Target: Putative toxin-antitoxin system toxin component, PIN family, from Candidatus Woesearchaeota archaeon (the sequence may be one domain of it): MIRVVVDTTTLVSAIGWKDSKPRMILDRCVNGELHLLQSPESFSELKEVLERKKFSFIDSLLREEFLALLDALAVWVIPKTPIELCRDKDDNKFLSLAVDGGADCIISSDNGLLSVGNVNNIAIINPDAFLTKFPHEPNKKL

Starting binder, a 64-residue minibinder: MRLQSANLKLDLEAREVGDERIFDVDVELDGRVYDITIIRPRSDVRFSRLDARMEAIREARRLQ

A model of the two together, with the target as the first chain:
Amino acid sequence: MIRVVVDTTTLVSAIGWKDSKPRMILDRCVNGELHLLQSPESFSELKEVLERKKFSFIDSLLREEFLALLDALAVWVIPKTPIELCRDKDDNKFLSLAVDGGADCIISSDNGLLSVGNVNNIAIINPDAFLTKFPHEPNKKL
Amino acid sequence: MRLQSANLKLDLEAREVGDERIFDVDVELDGRVYDITIIRPRSDVRFSRLDARMEAIREARRLQ
């Protein structure tokens, strides 16, 4: 089972845009094809970002339902390995999560994360590249 | 597939009957169980199991 870390912006895209590649990835997590890794720090950031004014088009009940679903879906990790490779220190939490969670990859559209390239041979790739590298299994409906 | 946390448990089964796709979602929310059925046209290919879970959580909260 493929274990993934998904950064905050990509998760917001997944719930905000139904025809997006981030949404295709999240659907595969919900269907059990992928294991979504989560940490308290990354979850707290998602909650904060979803409350920003620019995402007010996402209904408040939908935000609460989404957070509840992710809480129930995720494989929870409390990272213990500090990693400081990102220019933006706030992005380092995704690296620690991936390393301590045994991720197969980190999925992000953030150039700060993407420019790191990999950490401990865990590739950092955008949603397009992920879907190409790990194609959807043909016998599973989304 | 069963998803669970401290306050929420979900068990979703999907089946197709004729031109319909039926999602039977058992939602346990704060210790109460809700048996929610969502029916969509099979042609609605954009409606996923994630959408069904989200609607089921919303309905369970409304009934609470």

Both the structures and the effects on binding described here are computed from models, and none has been tested by experiment.

### Q4N

The first design changes Q4, on the binder's first strand. Q4 pairs with the target's A72 through a hydrogen bond between the two backbones, so its side chain is not what makes the contact. The Q4N mutation keeps the amide group but shortens the side chain.

The Q4N variant's affinity for the target is estimated to be close to that of the parent sequence, which is kept. In the model, N4 loses the bond to A72 and only grazes the target's D71. Nearby, the binder's S5 gains hydrogen bonds to D71 and L3 reaches A68, while M1 lets go of V30, N31 and G32. These gains and losses may roughly cancel.

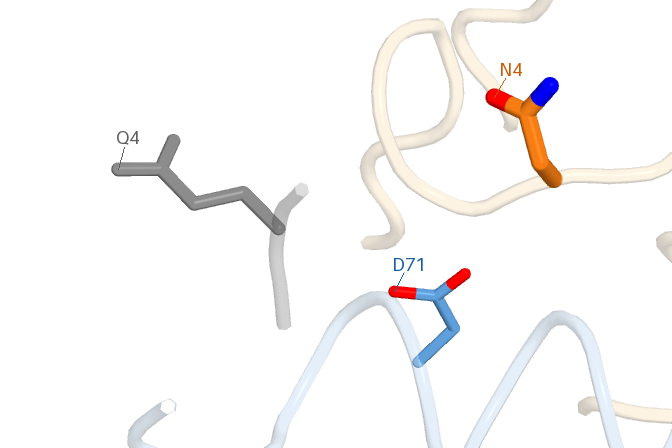
Q4N beside the target's D71, with the old side chain in gray, the new one in orange and the target residue in blue. Only one of the repeated predictions is pictured each time, with dashes for its possible hydrogen bonds; the discussion ignores those that don't recur across predictions.

### S48N

S48 sits in the loop just before the binder's helix and hydrogen-bonds to the target's D27. The S48N mutation replaces a small hydroxyl side chain with a larger amide, which can also form hydrogen bonds.

It seems that the S48N variant binds the target less strongly than the parent sequence, at least by prediction, so S48 stays. The model does not settle on a dependable placement for this design, and its contacts therefore cannot be read. Since asparagine is also polar, a simple loss of hydrogen-bonding ability does not account for the result.

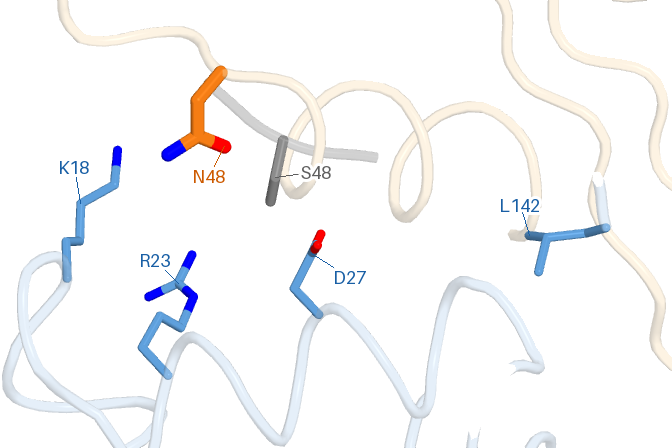
S48N, with the target's K18, R23, D27 and L142 drawn.

### M54N

M54 lies on the binder's helix and packs against L62, E65, F66 and L69 of the target, a largely greasy surface. The M54N mutation exchanges a long, flexible, nonpolar side chain for a shorter, polar one.

When M54N is applied, contact with the target should weaken severely, and the parent sequence is retained. No trustworthy docked arrangement emerges, so there are no new contacts to compare. The likely reason is polarity: asparagine offers little to L62, F66 and L69, which favor a nonpolar partner.

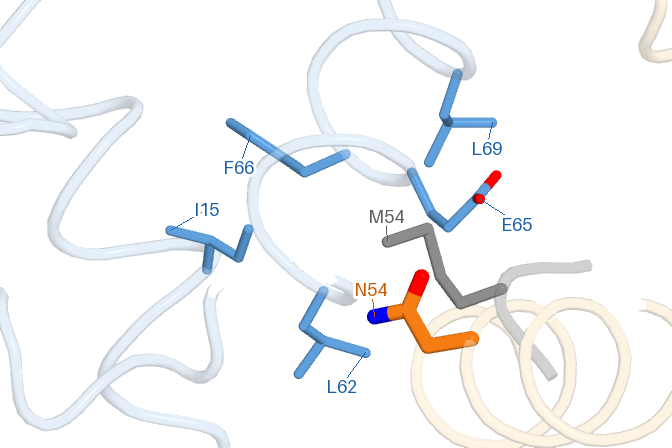
M54N, with the target's L62, E65, F66 and L69 among the residues drawn.

### L50Y

L50, one helical turn before M54, packs on R23, L26, V30 and L69 of the target. The L50Y mutation brings in a larger, aromatic side chain that carries a polar hydroxyl.

Here's the takeaway for L50Y: binding is predicted to deteriorate sharply, and L50 is kept. The modeled complex is too uncertain to show where Y50 would sit. A plausible explanation is that the site suits leucine's compact, wholly nonpolar shape, and that tyrosine is too big, too polar or both.

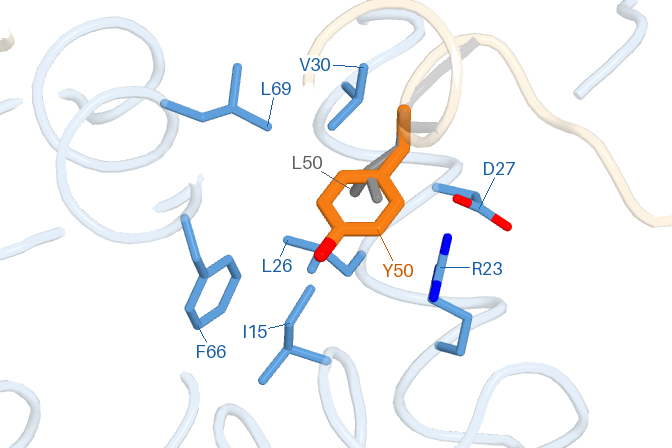
L50Y laid onto the earlier design's pose, with the target's R23, L26, V30 and L69 among the residues drawn.

### Q4E

This design returns to Q4, whose backbone bonds to the backbone of the target's A72. The Q4E mutation keeps the side chain's length almost unchanged but gives it a negative charge.

In the event of Q4E, affinity for the target will probably stay put, and the parent sequence does not change. E4 makes no lasting contact with the target in the model. Together with Q4N, this suggests that the side chain at position 4 contributes little: a shorter amide and a charged acid are both predicted to leave binding about where it was.

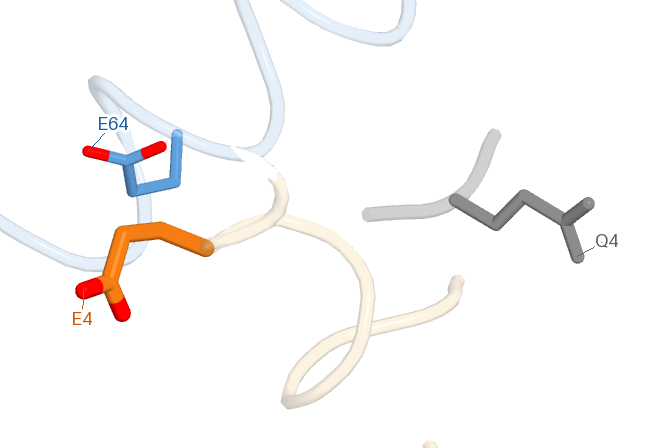
Q4E with the old binder laid onto the new pose, and the target's E64 drawn.

### D51S

D51 is on the binder's helix, where its negative charge forms salt bridges with two positively charged target residues, K18 and R23. The D51S mutation leaves a small, polar, uncharged side chain.

The D51S variant's affinity for the target is estimated to be far lower than that of the parent sequence, so D51 remains. The model finds no reliable pose for the variant. The probable cause is the missing charge: serine is polar, but it cannot form a salt bridge with K18 or R23.

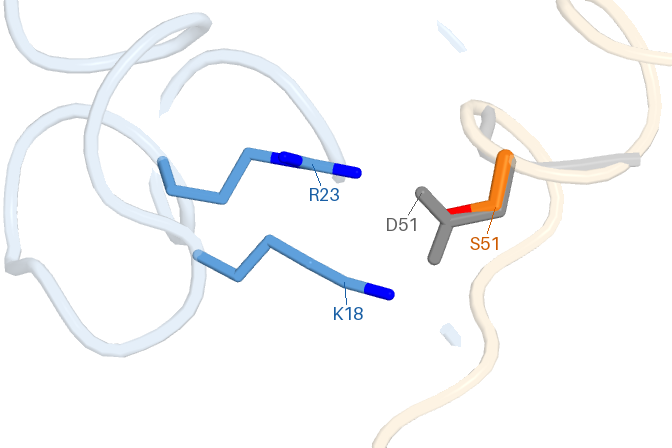
D51S laid onto the earlier design's pose, with the target's K18 and R23 drawn.

### R21I

R21 is on the binder's third strand, at the edge of the interface, where it makes only marginal contact with the target's K141 and L142. The R21I mutation removes a positive charge and puts a branched, nonpolar side chain in its place.

It seems that the R21I variant binds the target much less strongly than the parent sequence, according to the prediction, and R21 is kept. The variant's placement is unreliable. The old contacts do not explain so large a drop. R21 even lies near another positive charge, K141, so removing its own charge might have been expected to help.

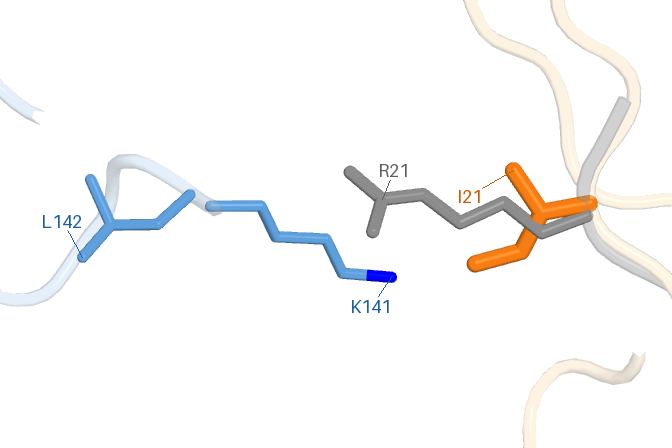
R21I laid onto the earlier design's pose, with the target's K141 and L142 drawn.

### Y34F

Y34 is on the binder's fourth strand and has no steady contact with the target. The Y34F mutation keeps the aromatic ring and removes only the hydroxyl group.

When Y34F is applied, contact with the target should strengthen, and this variant becomes the new parent sequence. Yet F34 has no steady contact with the target either. The contacts leave the gain unexplained. Any benefit is presumably indirect, perhaps through the binder's own fold, but the model does not demonstrate that.

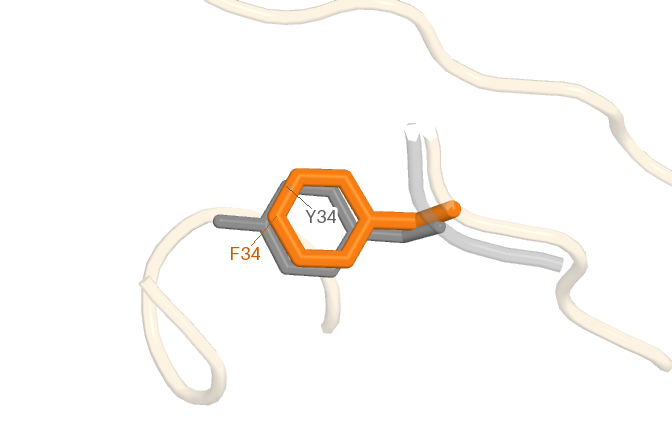
Y34F, with no target residue close enough to be drawn.

### L12V

L12, on the binder's second strand, also lacks a steady contact with the target. The L12V mutation stays nonpolar but makes the side chain slightly smaller and branches it closer to the backbone.

Here's the takeaway for L12V: binding is predicted to deteriorate badly, and the parent sequence, now carrying F34, is unchanged. No dependable pose is found. With no target contact to lose, the interface offers no direct reason. The result is a reminder that a position away from the target can still matter to the prediction.

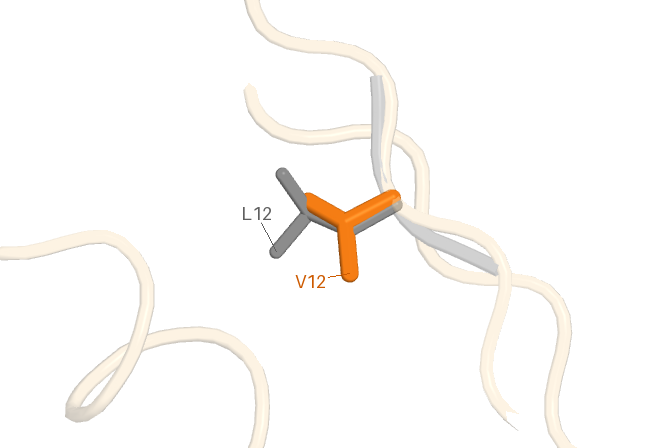
L12V laid onto the earlier design's pose, with no target residue close enough to be drawn.

### R49H

R49 stands near the start of the binder's helix. Its side chain hydrogen-bonds to the target's N31 and to the backbone of K141, and its own backbone bonds to that of L142. The R49H mutation substitutes a shorter aromatic ring that is usually less positively charged.

In the event of R49H, affinity for the target will probably decrease, and R49 is retained. H49 only brushes V30 and N31. Elsewhere, the binder's E16 loses its salt bridge with K141, R21 no longer packs there, and R42 moves away from the same lysine, while L8 gains contact with A72. Histidine's shorter reach is a likely reason for the lost hydrogen bonds.

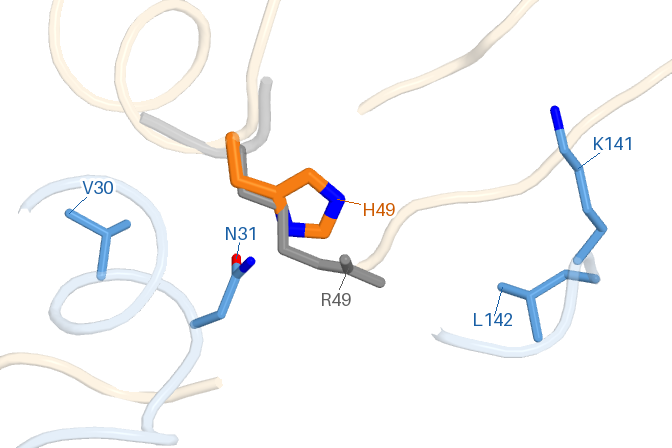
R49H, with the target's V30, N31, K141 and L142 drawn.

### S48N with Y34F

Position 48 comes up again, this time in a parent sequence that contains Y34F. S48 still hydrogen-bonds to the target's D27, and S48N again offers a larger, polar amide.

The S48N variant's affinity for the target is estimated to be far lower than that of the parent sequence, so S48 stays. Once more the model gives no trustworthy placement, and the cause cannot be read from contacts. Y34F alone evidently does not make asparagine welcome here.

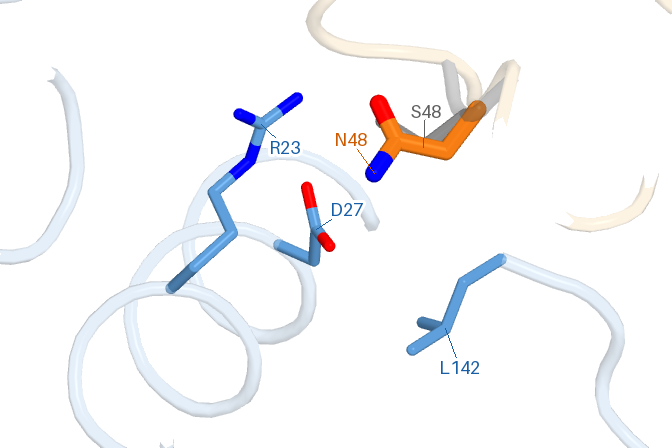
S48N laid onto the earlier design's pose, with the target's R23, D27 and L142 drawn.

### L3E

L3, on the binder's first strand, packs against A72 and L73 of the target. The L3E mutation replaces its nonpolar side chain with a negatively charged one.

It seems that the L3E variant binds the target far less strongly than the parent sequence, again as a prediction, and L3 is kept. The variant has no well-defined pose. Its charge is the likely problem, since A72 and L73 are nonpolar and offer it no opposite charge.

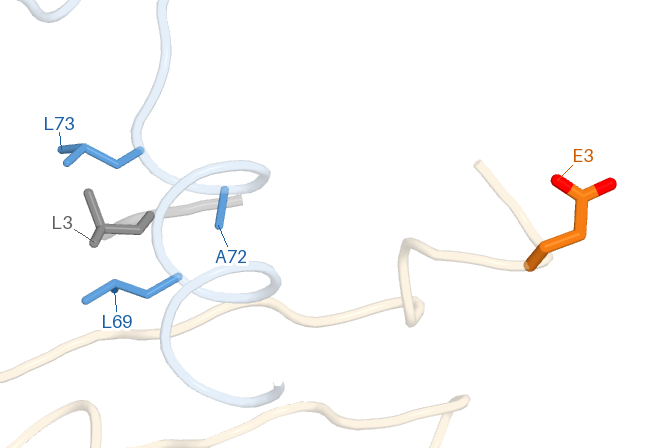
L3E laid onto the earlier design's pose, with the target's L69, A72 and L73 drawn.

### R53M

R53 is on the binder's helix. Despite its charge, it meets the target through packing, against V30 and L69. The R53M mutation keeps a long, flexible side chain but makes it nonpolar.

When R53M is applied, contact with the target should strengthen, and the variant becomes the parent sequence, now with F34 and M53. M53 packs on the same two residues, V30 and L69, while M1 loses its contact with G32. The gain therefore does not come from reaching new residues. More likely, a nonpolar side chain simply suits these nonpolar neighbors better than a charged one.

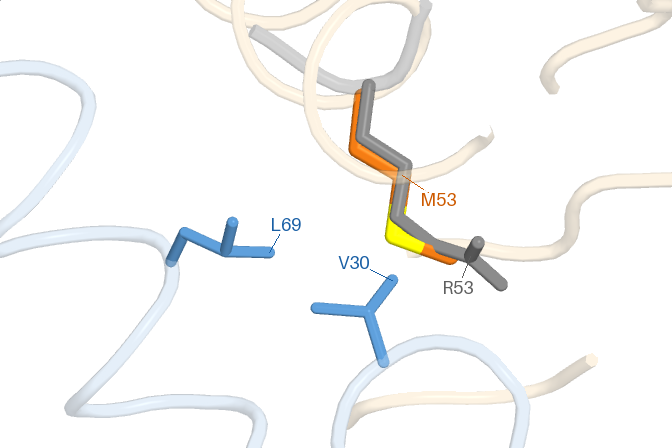
R53M, with the target's V30 and L69 drawn.

### R61L

R61, near the end of the binder's helix, lies loosely beside E64, E65 and A68 of the target. The R61L mutation trades its positive charge for a nonpolar side chain.

Here's the takeaway for R61L: predicted binding deteriorates, and R61 stays. L61 of the binder does pack on the target's E64, so contact is not lost altogether. What disappears is a positive charge beside two negative ones, E64 and E65, and that is the probable cost.

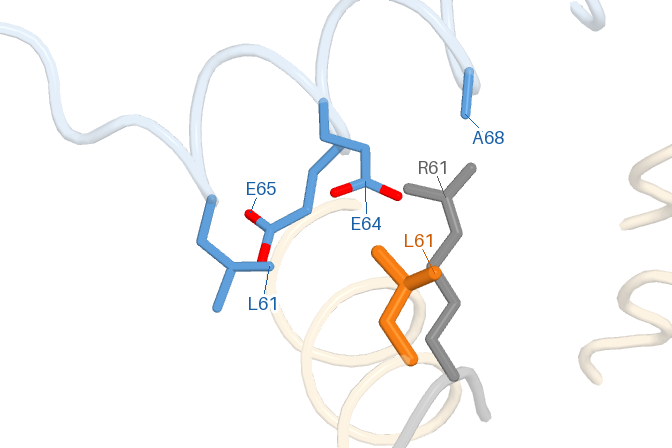
R61L, with the target's E64, E65 and A68 among the residues drawn.

### L50R

L50 is tested again, in its place against the target's R23, L26 and V30. The L50R mutation introduces a long, positively charged side chain.

In the event of L50R, affinity for the target will probably drop steeply, and L50 is kept. As with L50Y, the predicted pose cannot be trusted. The two variants differ in charge and aromaticity, but both are larger and more polar than leucine, which may be what the site resists. Arginine would also bring a positive charge close to R23.

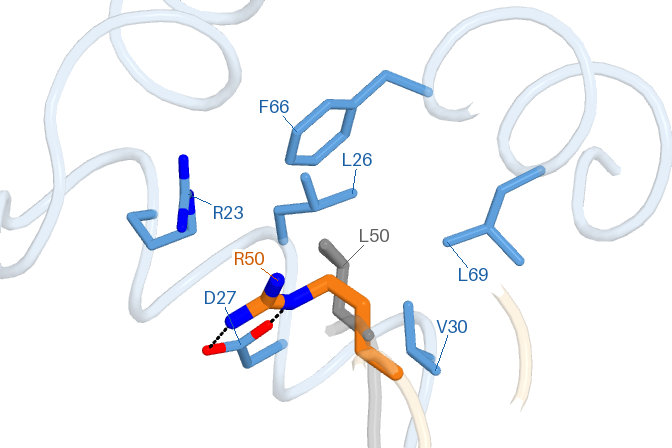
L50R, with the target's R23, L26, V30 and L69 among the residues drawn.

### R21K

R21 still only skims the target's K141 and L142. The R21K mutation is conservative, preserving the positive charge on a different side chain.

The R21K variant's affinity for the target is estimated to be lower than that of the parent sequence, and R21 remains. K21 just touches L142. The binder's A14, E16 and F23 now pack on L142, but E16 gives up its salt bridge with K141. That lost pairing of opposite charges may contribute. Whatever R21 provides, positive charge alone does not seem to replace it.

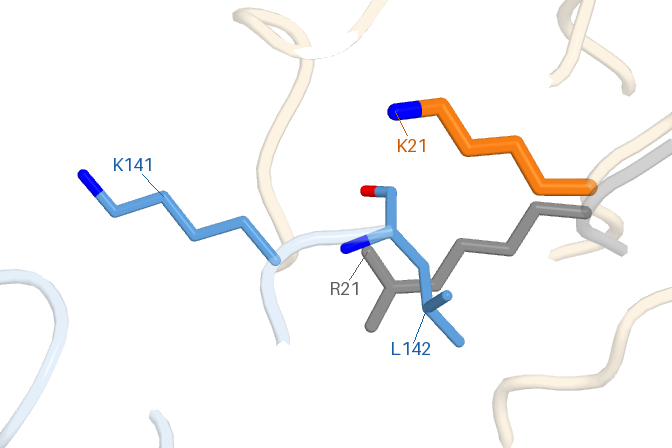
R21K, with the target's K141 and L142 drawn.

### S48N with Y34F and R53M

S48N now appears in a parent sequence that carries both F34 and M53. Here S48 hydrogen-bonds to the target's R23 and D27 and packs on L142.

It seems that the S48N variant binds the target more strongly than the parent sequence, as far as the model can tell, and it becomes the new parent. N48 keeps all the contacts that S48 had. The only listed gain is R21 coming close to K141, a meeting of like charges that hardly explains an improvement. Compared with the previous S48N design, the background differs only by R53M, so the effect of asparagine appears to depend on its context. The contacts do not show how.

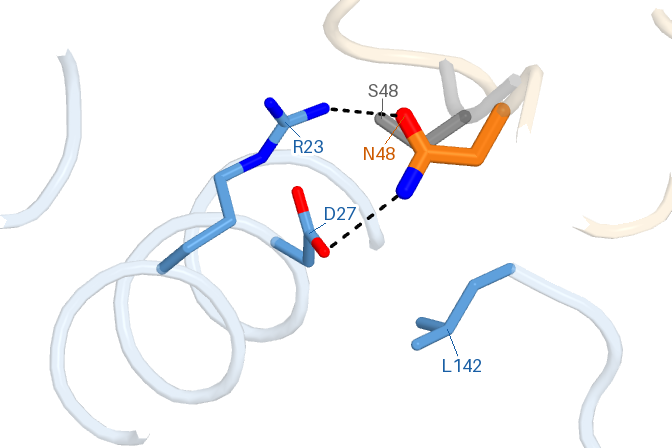
S48N, with the target's R23, D27 and L142 drawn.

### L10F

L10, on the binder's second strand, makes slight contact with the target's L69. The L10F mutation adds a bulkier aromatic ring while staying nonpolar.

When L10F is applied, contact with the target should weaken greatly, and L10 is kept. F10 itself packs more fully on L69. Elsewhere, however, N48 loses its packing on L142 and R58 loses its salt bridge with D59. The larger ring may gain its local contact at the expense of the wider fit.

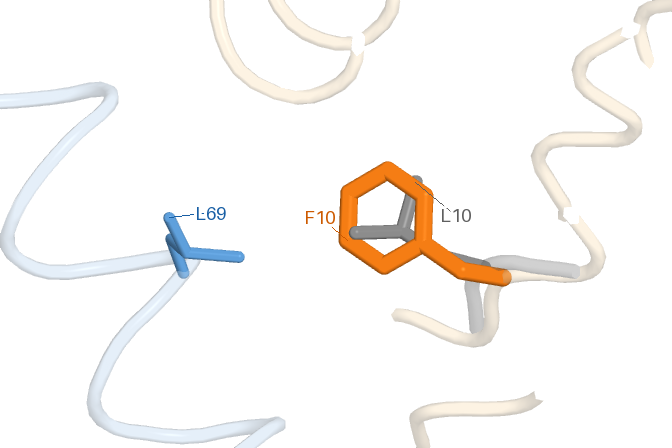
L10F, with the target's L69 drawn.

### What this target wants from a binder

The best design combines Y34F, R53M and S48N, and its predicted affinity is far higher than that of the starting binder: MRLQSANLKLDLEAREVGDERIFDVDVELDGRVFDITIIRPRSDVRFNRLDAMMEAIREARRLQ

The predictions favor a nonpolar center on the binder's helix. L50, M53 and M54 face a target surface that includes L26, V30, L62, F66 and L69, and polar replacements at 50 and 54 are expected to be very costly. L3 needs to be nonpolar too, against A72 and L73. Extra bulk is not a safe way to gain contact, as L10F and perhaps L50Y suggest.

Around this center, charge should be matched. An acid at position 51 suits K18 and R23, and a positive charge at position 61 suits E64 and E65. R58 and R46 form salt bridges with target acids, and E16 does so with K141, but none of these three was varied directly. Arginine is favored at position 49, where it hydrogen-bonds to N31 and the backbone of K141. It is also favored at position 21, though the contacts there do not say why.

Position 4 tolerates change, since its side chain seems to matter little. Position 48 calls for caution: asparagine is predicted to help only once M53 is present alongside F34. Finally, Y34F and L12V show that residues without steady target contact can still shift the prediction, so they should be neither ignored nor changed casually.

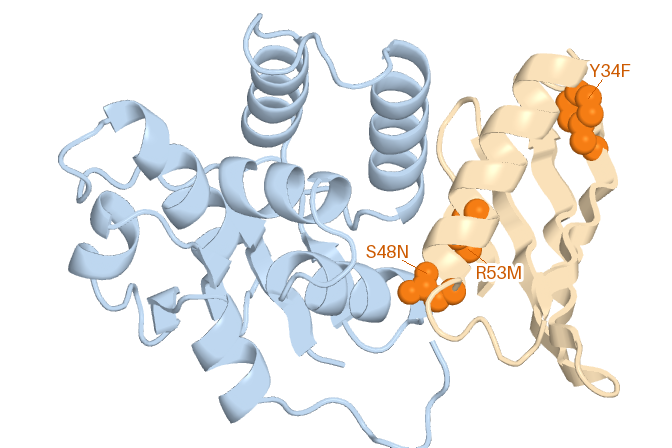
The whole final complex, with the target in pale blue, the binder in pale orange and the side chains that differ from the start as orange spheres.